A tyrosine sits on a helix near the end of the target chain, with isoleucine and leucine neighbors that make a greasy patch among charged side chains. The target was a chromo shadow domain-containing protein from Mucor circinelloides f. lusitanicus, and the binder was a nanobody. All the structures and binding effects here were predicted by computer, not measured.

Target sequence: MKKNMEHIPDYMVKLGYQFPTHWPNKKTEWDVDVKKVCVQASPIDAKVRFTYLEWNNGEKTIHSMKEAHEMIPEKLIHYYEERLQFV

Starting nanobody: QVQLVESGGGLVQAGGSLRLSCAASGSIGDGDLMGWYRQAPGKQRELVATIFGDDSRYYADSVKGRFTISRDNAKNTVYLQMNSLKPEDTAVYYCRHLAPSGDIVRSYWGQGTQVTVSS

A model of the two together, with the target as the first chain:
Amino acid sequence: MKKNMEHIPDYMVKLGYQFPTHWPNKKTEWDVDVKKVCVQASPIDAKVRFTYLEWNNGEKTIHSMKEAHEMIPEKLIHYYEERLQFV
Amino acid sequence: QVQLVESGGGLVQAGGSLRLSCAASGSIGDGDLMGWYRQAPGKQRELVATIFGDDSRYYADSVKGRFTISRDNAKNTVYLQMNSLKPEDTAVYYCRHLAPSGDIVRSYWGQGTQVTVSS
């Protein structure tokens, strides 16, 4: 996880996204305080993805997909529904 | 194309149990979601429980401790064990497969199965 900086697009780093050292583990805090959700594949390995979160206080953090699945599945689903394929 | 076939719905007395099944025709990737939603008459469809391909699980507050989502990979089937059922659980239950792929996301729904909980 913390050794995964090569998987983070340069523009995300420039926007201020960082892997957190200490971050809230309570689901209620994620449900209330996460403002924006984005999922991006690694520029060097399309099979590796991370969740990029912007918080109400302006913090920008990078999380594993597993953590996002556990903590904010409803917000993640909403993000995916904005990207649905229409045939 | 993924097909989802639900079964296990029916009529049960309050306090009873039911087990819903959802058989999927395709494989589920680690980032994919399989889940159960429900819709009662006159209400919006709501998320009940999810399981991702990485075994991460989530439950709506209204069902925590009473409902359990599980998976049998050999049968490509997801289950919803519903215990301590209440009349408020009465709804059509829908299975969903949500599959992200690159910049797009594919979503598939089952036909729904009716659950009716009588007092």
């Amino acid at each position: 996880m913390k050794k995964n900086m090569e998987h983070i697009p340069d523009y995300m780093v420039k926007l201020g996204y960082q892997f957190p050292t200490h971050w809230p583990n309570k689901k209620t805090e994620w449900d209330v305080d996460v403002k924006k959700v984005c999922v991006q594949a690694s520029p060097i390995d399309a099979k590796v993805r991370f969740t990029y979160l912007e918080w109400n206080n302006g913090e920008k953090t990078i999380h594993s997909m597993k953590e996002a699945h556990e903590m904010i599945p409803e917000k993640l689903i909403h993000y995916y529904e904005e990207r649905l394929q229409f045939v | 194309q993924v097909q989802l076939v639900e079964s296990g719905g029916g009529l049960v007395q309050a306090g009873g149990s039911l087990r819903l099944s959802c058989a999927a025709s395709g494989s589920i990737g680690d980032g994919d979601l399989m889940g159960w939603y429900r819709q009662a008459p006159g209400k919006q469809r709501e998320l009940v429980a999810t399981i991702f391909g990485d075994d991460s699980r989530y439950y709506a507050d209204s069902v925590k401790g009473r409902f359990t989502i599980s998976r049998d990979n050999a049968k490509n089937t997801v289950y919803l064990q519903m215990n301590s059922l209440k009349p408020e659980d009465t709804a059509v239950y829908y299975c969903r497969h949500l599959a992200p792929s690159g910049d797009i996301v594919r979503s598939y729904w089952g036909q729904g199965t009716q659950v009716t909980v009588s007092s």

Numbering runs sequentially along each chain, without an antibody scheme. Initially, the nanobody's CDR2 loop lay against the target's Lys66, His69 and Pro73, while CDR3 covered that tyrosine, Tyr80, and the stretch through Gln85. A script chose the edits, always applying them to the best design so far.

## Histidine at 56

The first edit was serine 56 to histidine, in CDR2. The serine hydrogen-bonded to the target's Lys66 and rested against its His69.

The variant was far inferior by the score, and no reliable complex emerged. This design may have depended on the small hydroxyl's bond to Lys66.

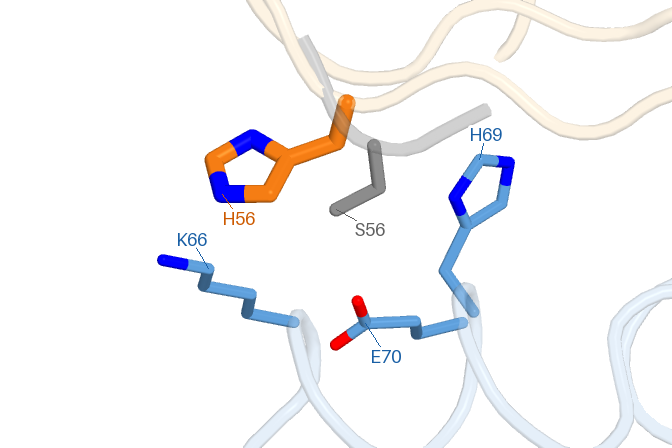
Serine 56 to histidine near the target's Lys66, His69 and Glu70, with the old side chain gray, the new one orange and target residues blue. In every panel, a dashed line is a polar contact in that particular model; only those that persist from model to model count as bonds in the text.

## Position 56 with CDR3 edits

Serine 56 to histidine returned alongside glycine 102 to proline, valine 105 to isoleucine and serine 107 to alanine. Gly102 and Ser107 grazed the target's Arg49 and Leu84, respectively. Val105 packed against the target's Tyr80, Arg83 and Leu84, with backbone-to-backbone hydrogen bonds to Arg83 and Gln85.

By the score, this was far inferior too, with no dependable pose. His56 had done that alone, so little could be learned about its companions.

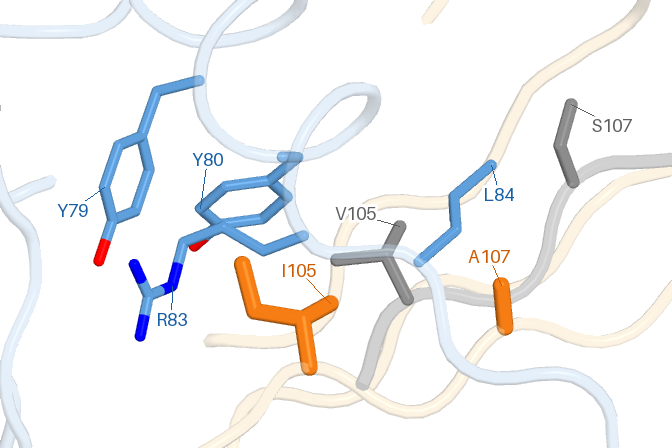
Valine 105 to isoleucine and serine 107 to alanine, with the target's Tyr79, Tyr80, Arg83 and Leu84.

## Proline at 54

Next came aspartate 54 to proline in CDR2. The aspartate hydrogen-bonded to the target's His69 and, through a backbone bond, to Lys66.

The score was essentially unchanged, and the starting design stayed. Pro54 made no lasting contact, but the binder's Leu33 and Thr50 picked up His69, perhaps compensating for the lost bonds.

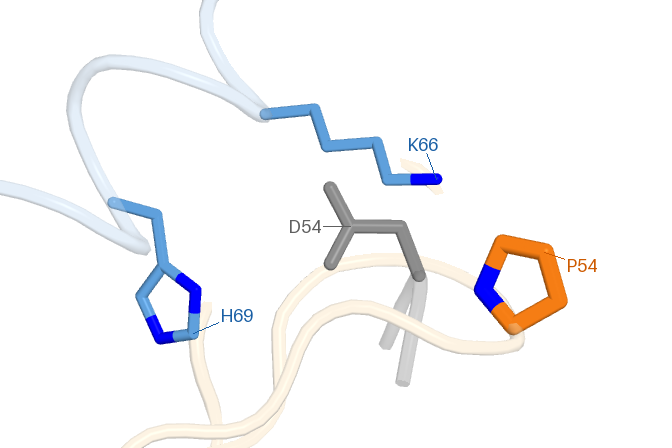
Aspartate 54 to proline, beside the target's Lys66 and His69.

## Glutamate at 54

Aspartate 54 to glutamate lengthened the acid that bonded to the target's Lys66 and His69 by one carbon.

This variant also tied with the start and was set aside. Glu54 held no steady contact, and its neighbors rearranged just as they had with proline. That suggests a response to losing aspartate, whatever replaced it.

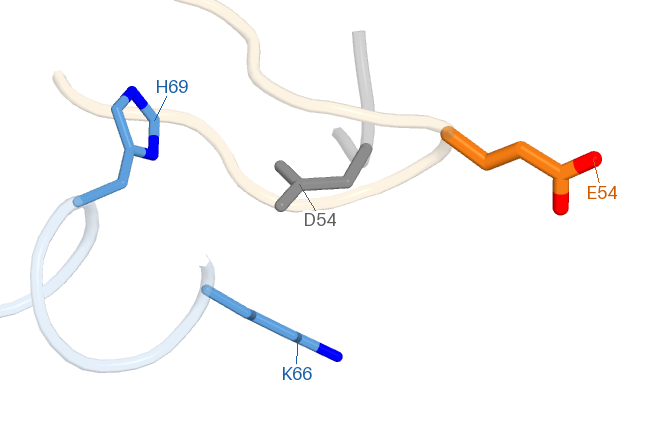
Aspartate 54 to glutamate, beside the target's Lys66 and His69.

## Arginine at 102

In CDR3, glycine 102 to arginine put a long, positive side chain where the binder only brushed the target's Arg49.

The score hardly moved, so glycine remained. Arg102 merely skimmed the target's Arg49 and Arg83, like-charged neighbors that probably offered it little.

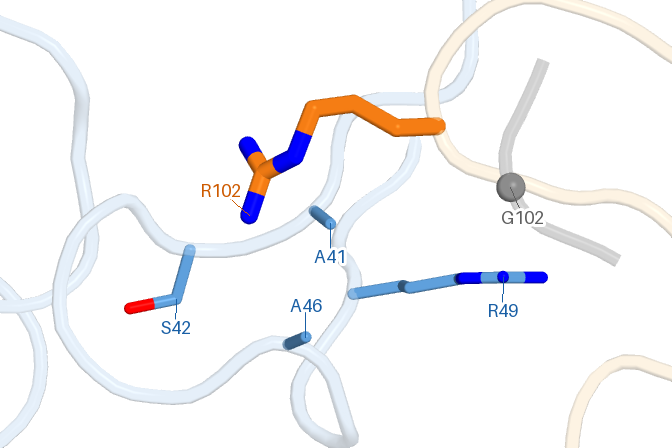
Glycine 102 to arginine, with the target's Ala41, Ser42, Ala46 and Arg49.

## A bulkier CDR3

This variant combined glycine 102 to histidine, aspartate 103 to tryptophan, valine 105 to histidine and serine 107 to valine. Val105 was nestled against the target's Tyr80, Arg83 and Leu84, while the other three made only glancing contacts.

It proved far inferior by the score and could not be placed confidently on the target. Crowding, or a polar ring in valine's greasy spot, could be responsible, but no edit was isolated.

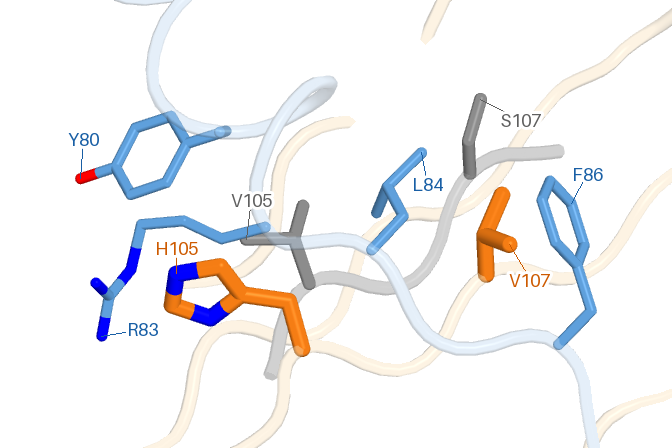
Valine 105 to histidine and serine 107 to valine, with the target's Tyr80, Arg83, Leu84 and Phe86.

## Isoleucine at 100

Proline 100 to isoleucine changed a CDR3 residue that lay against the target's Tyr80.

The result was superior by the score and became the best design so far. Ile100 kept the Tyr80 contact, the binder's Leu33 shifted from the target's Ile77 to Tyr80, and its Thr50 met Ile77. A branched hydrocarbon on a less constrained backbone may have let the loops settle better around the aromatic ring.

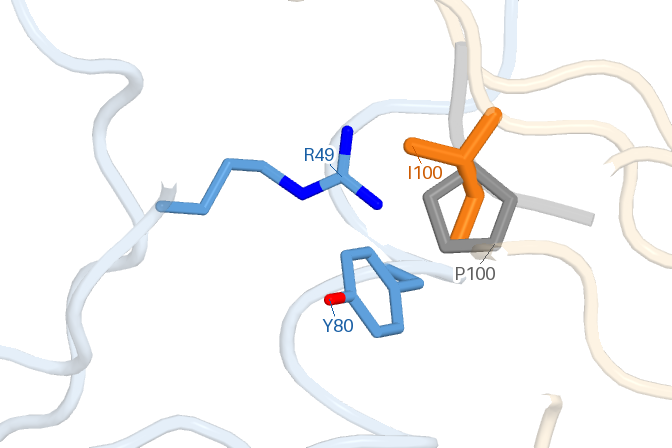
Proline 100 to isoleucine, with the target's Arg49 and Tyr80.

## Glycine at 52

Phenylalanine 52 to glycine removed a CDR2 ring that covered the target's His69 and Pro73.

The variant came out level with the Ile100 design and was not kept. Gly52 scarcely reached His69, but the binder's Leu33 and Thr50 made new contacts with it, possibly offsetting the missing ring.

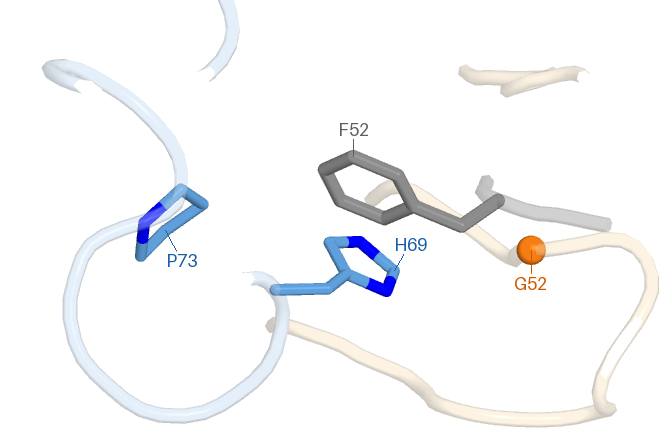
Phenylalanine 52 to glycine, with the target's His69 and Pro73.

## Phenylalanine at 105

Valine 105 to phenylalanine enlarged the residue that sat against the target's Tyr80, Arg83 and Leu84 and paired its backbone with Gln85.

The score marked it inferior. Phe105 retained all those partners, so the contacts did not explain the drop. A rigid ring may simply fit this spot less comfortably than a compact, branched side chain.

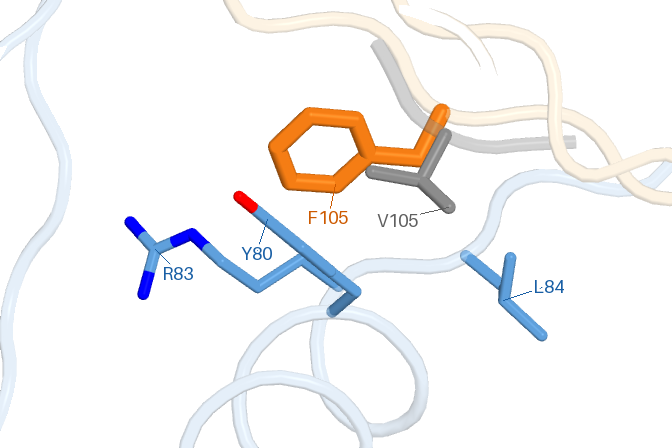
Valine 105 to phenylalanine, with the target's Tyr80, Arg83 and Leu84.

## Edits at 50, 54, 106 and 107

Threonine 50 to valine and aspartate 54 to glycine came with arginine 106 to glycine and serine 107 to glutamine. Thr50 touched the target's Ile77, and Asp54 bonded to its His69. Arg106 and Ser107 lay loosely by the target's Leu84, with Arg106 also near Gln85 and Val87.

Together they were far inferior by the score. Val50 kept Ile77 and Gln107 leaned on Leu84, but Gly54 lost His69. That loss or the added flexibility of two glycines may have contributed.

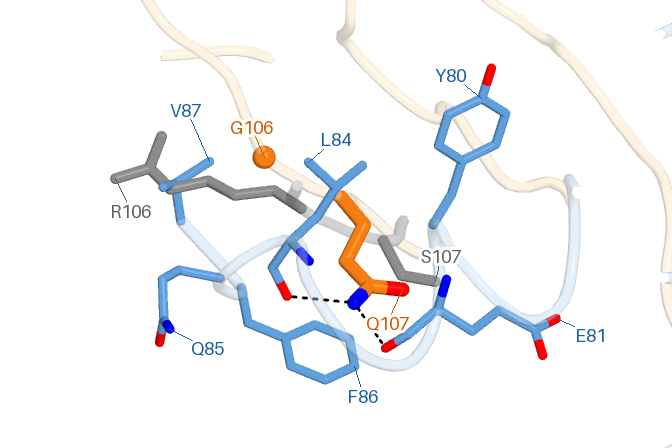
Serine 107 to glutamine and arginine 106 to glycine, with the target's Tyr80, Glu81, Leu84, Gln85, Phe86 and Val87.

## Tyrosine at 107

Serine 107 to tyrosine was made alone, where the serine just grazed the target's Leu84.

A far inferior score followed. Tyr107 packed against the target's Glu81 and Leu84 and hydrogen-bonded to the Glu81 backbone, yet the binder's Val105 lost Leu84. The large ring may have displaced a more useful contact than any it added.

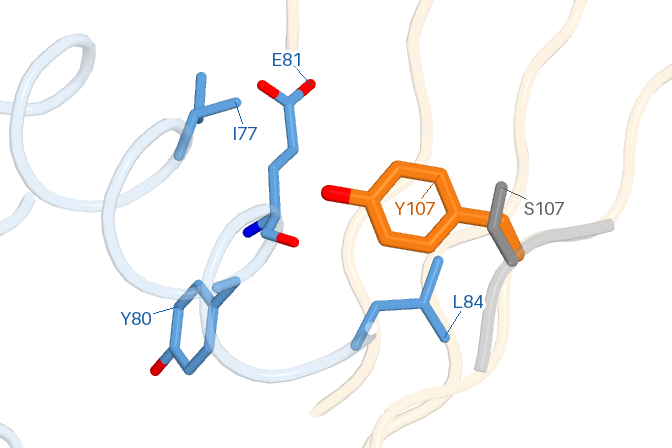
Serine 107 to tyrosine, with the target's Ile77, Tyr80, Glu81 and Leu84.

## Aspartate at 53

Glycine 53 to aspartate altered a CDR2 position with no persistent target contact.

Superior by the score, it joined Ile100 in the best design so far. Asp53 only brushed the target's His69, too little to explain the gain. It may have steadied the loop, or its negative charge may have suited a target surface bearing Arg49 and Lys66.

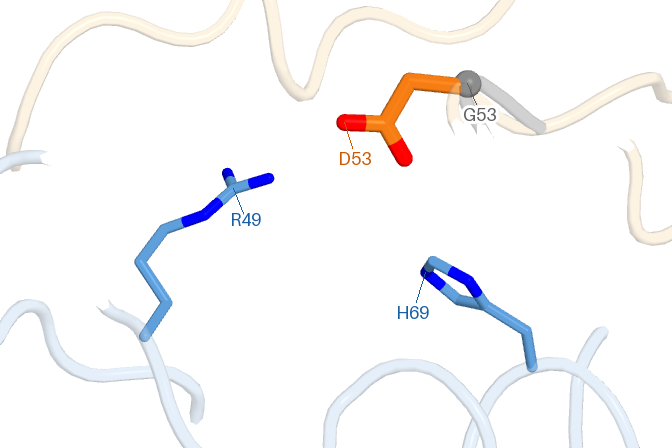
Glycine 53 to aspartate, with the target's Arg49 and His69.

## Histidine at 56 in a new setting

Serine 56 to histidine was now tried with Ile100 and Asp53 present. Here the serine touched the target's His69 but no longer bonded to Lys66.

The score was about even, and serine stayed. His56 lay against the target's His69 and Glu70. An edit that had been very costly in the starting design was now tolerated, perhaps because there was no Lys66 bond to lose.

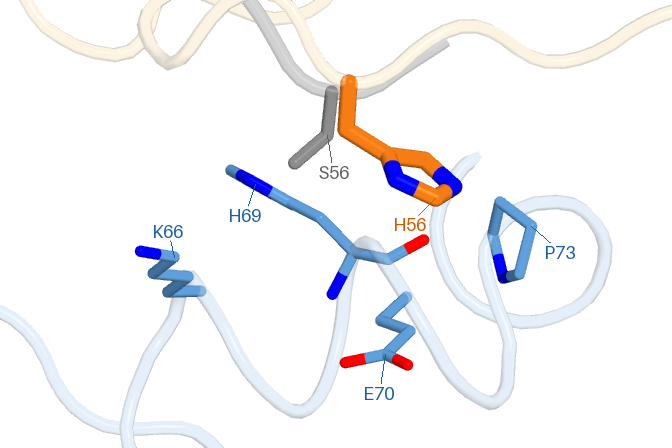
Serine 56 to histidine, with the target's Lys66, His69, Glu70 and Pro73.

## Edits at 50, 56, 103 and 105

This variant joined threonine 50 to valine, serine 56 to histidine, aspartate 103 to asparagine and valine 105 to isoleucine. On the target, Thr50 touched Ile77, Ser56 touched His69, Asp103 skimmed Arg83, and Val105 met Tyr80, Arg83 and Leu84.

The combination was superior by the score, and all four edits were carried forward. Val50 put a nonpolar side chain against the target's Ile77, and His56 spanned its Lys66, His69 and Glu70. Asn103, whose amide can donate a hydrogen bond, reached the backbone of the target's Ala41. Ile105 kept Tyr80, Leu84 and the Gln85 backbone bond, while the binder's Ile100 gained Arg49. Better packing and the new bond plausibly helped, but no single edit could be credited.

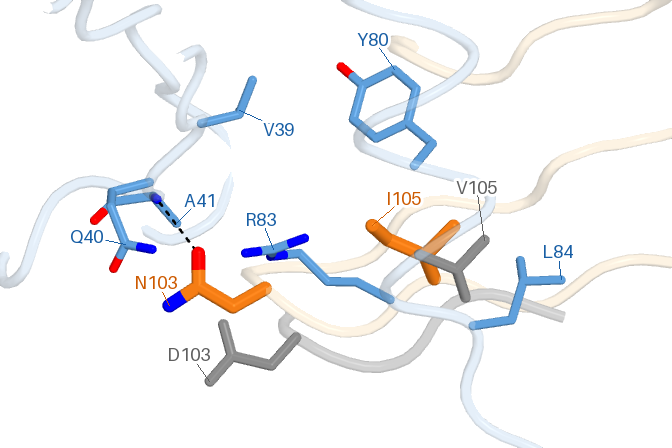
Valine 105 to isoleucine and aspartate 103 to asparagine, with the target's Val39, Gln40, Ala41, Tyr80, Arg83 and Leu84.

## Glutamate at 54 in a new setting

Aspartate 54 to glutamate was repeated on this design, where the aspartate both packed against and hydrogen-bonded to the target's His69.

This time it was inferior by the score. Glu54 made no stable contact, although the binder's Asp53 took over a bond to His69. The shorter acid apparently fitted better, and Val50 could not supply the compensating hydrogen bond that Thr50 had in the starting design.

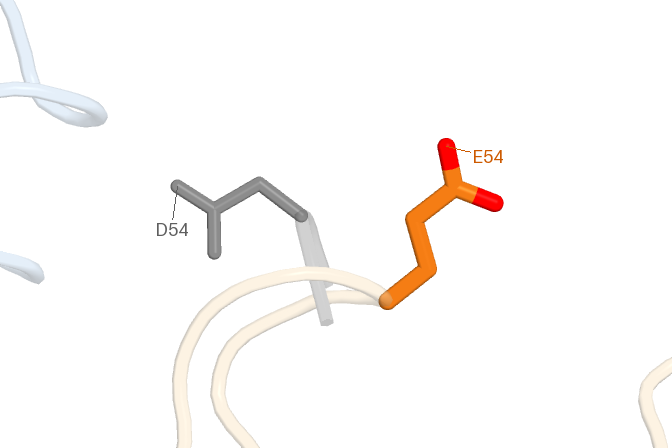
Aspartate 54 to glutamate, with the old binder laid onto the new pose and no target residue close enough to draw.

## Tyrosines at 54 and 107

Aspartate 54 to tyrosine accompanied glycine 102 to serine, isoleucine 104 to valine and serine 107 to tyrosine. On the target, Asp54 held His69, Gly102 hovered near Ala41, Ala46 and Arg49, Ile104 met Gln85, and Ser107 met Leu84.

The score was far inferior, and no convincing pose was found. Tyr107 had been costly alone, making it a suspect, though the other edits could have contributed.

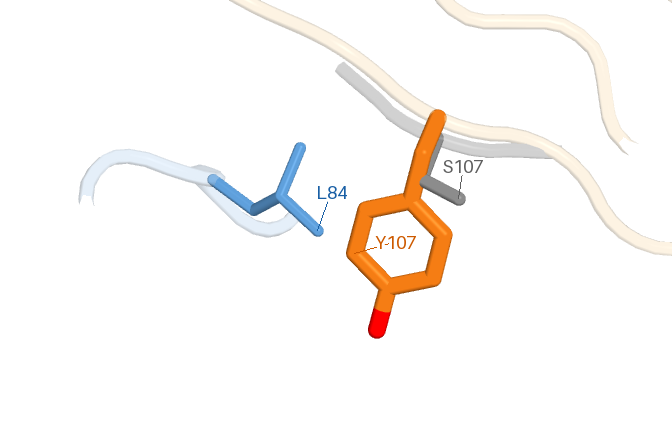
Serine 107 to tyrosine, beside the target's Leu84.

## Edits at 54, 57, 103 and 105

Aspartate 54 to glutamate and arginine 57 to methionine were combined with two reversions, asparagine 103 to aspartate and isoleucine 105 to valine. Arg57 had no steady contact. The others engaged the target's His69, its Ala41 backbone, and its Tyr80, Leu84 and Gln85, respectively.

By the score, the variant was far inferior. The bonds from position 54 to His69 and from 103 to Ala41 disappeared, and the binder's Ile100 lost Arg49. Glu54 alone had cost less, suggesting that at least one other edit added to the decline.

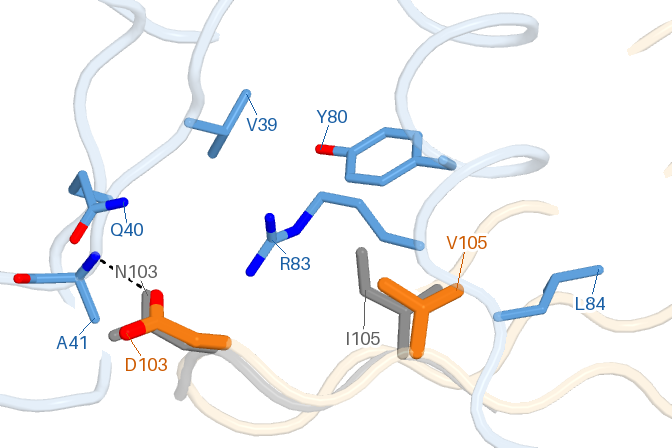
Isoleucine 105 to valine and asparagine 103 to aspartate, with the target's Val39, Gln40, Ala41, Tyr80, Arg83 and Leu84.

## What the predictions favor

The best design overall carried Val50, Asp53, His56, Ile100, Asn103 and Ile105. It was far superior to the start by the score, with a confidently predicted interface.

Final nanobody: QVQLVESGGGLVQAGGSLRLSCAASGSIGDGDLMGWYRQAPGKQRELVAVIFDDDHRYYADSVKGRFTISRDNAKNTVYLQMNSLKPEDTAVYYCRHLAISGNIIRSYWGQGTQVTVSS

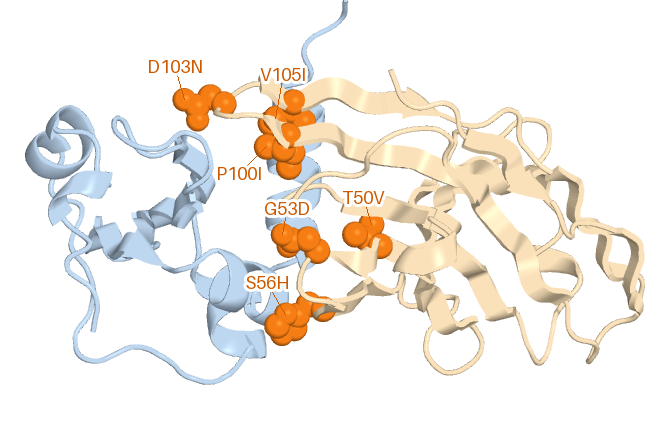
The final complex, with the target pale blue, the binder pale orange and side chains that differ from the start as orange spheres.

The predictions favor branched, nonpolar side chains over the target's Ile77, Tyr80 and Leu84. The binder's Ile100 has the clearest individual support, with Leu33, Leu47, Val50 and Ile105 completing that surface and Phe52 and Tyr58 covering the target's Pro73.

Around that core, the modelled interface uses well-placed polar groups. The binder's Asp54 bonds to the target's His69, Tyr58 to Glu74, Tyr37 and Arg96 to Glu81, and Asn103 to the Ala41 backbone, while position 105 pairs its backbone with Gln85. Aspartate is also favored at binder position 53, whereas histidine at 56 depends on its surroundings.

The predictions argue against phenylalanine at binder position 105, tyrosine at 107 and, once the surrounding edits are in place, a longer acid at 54.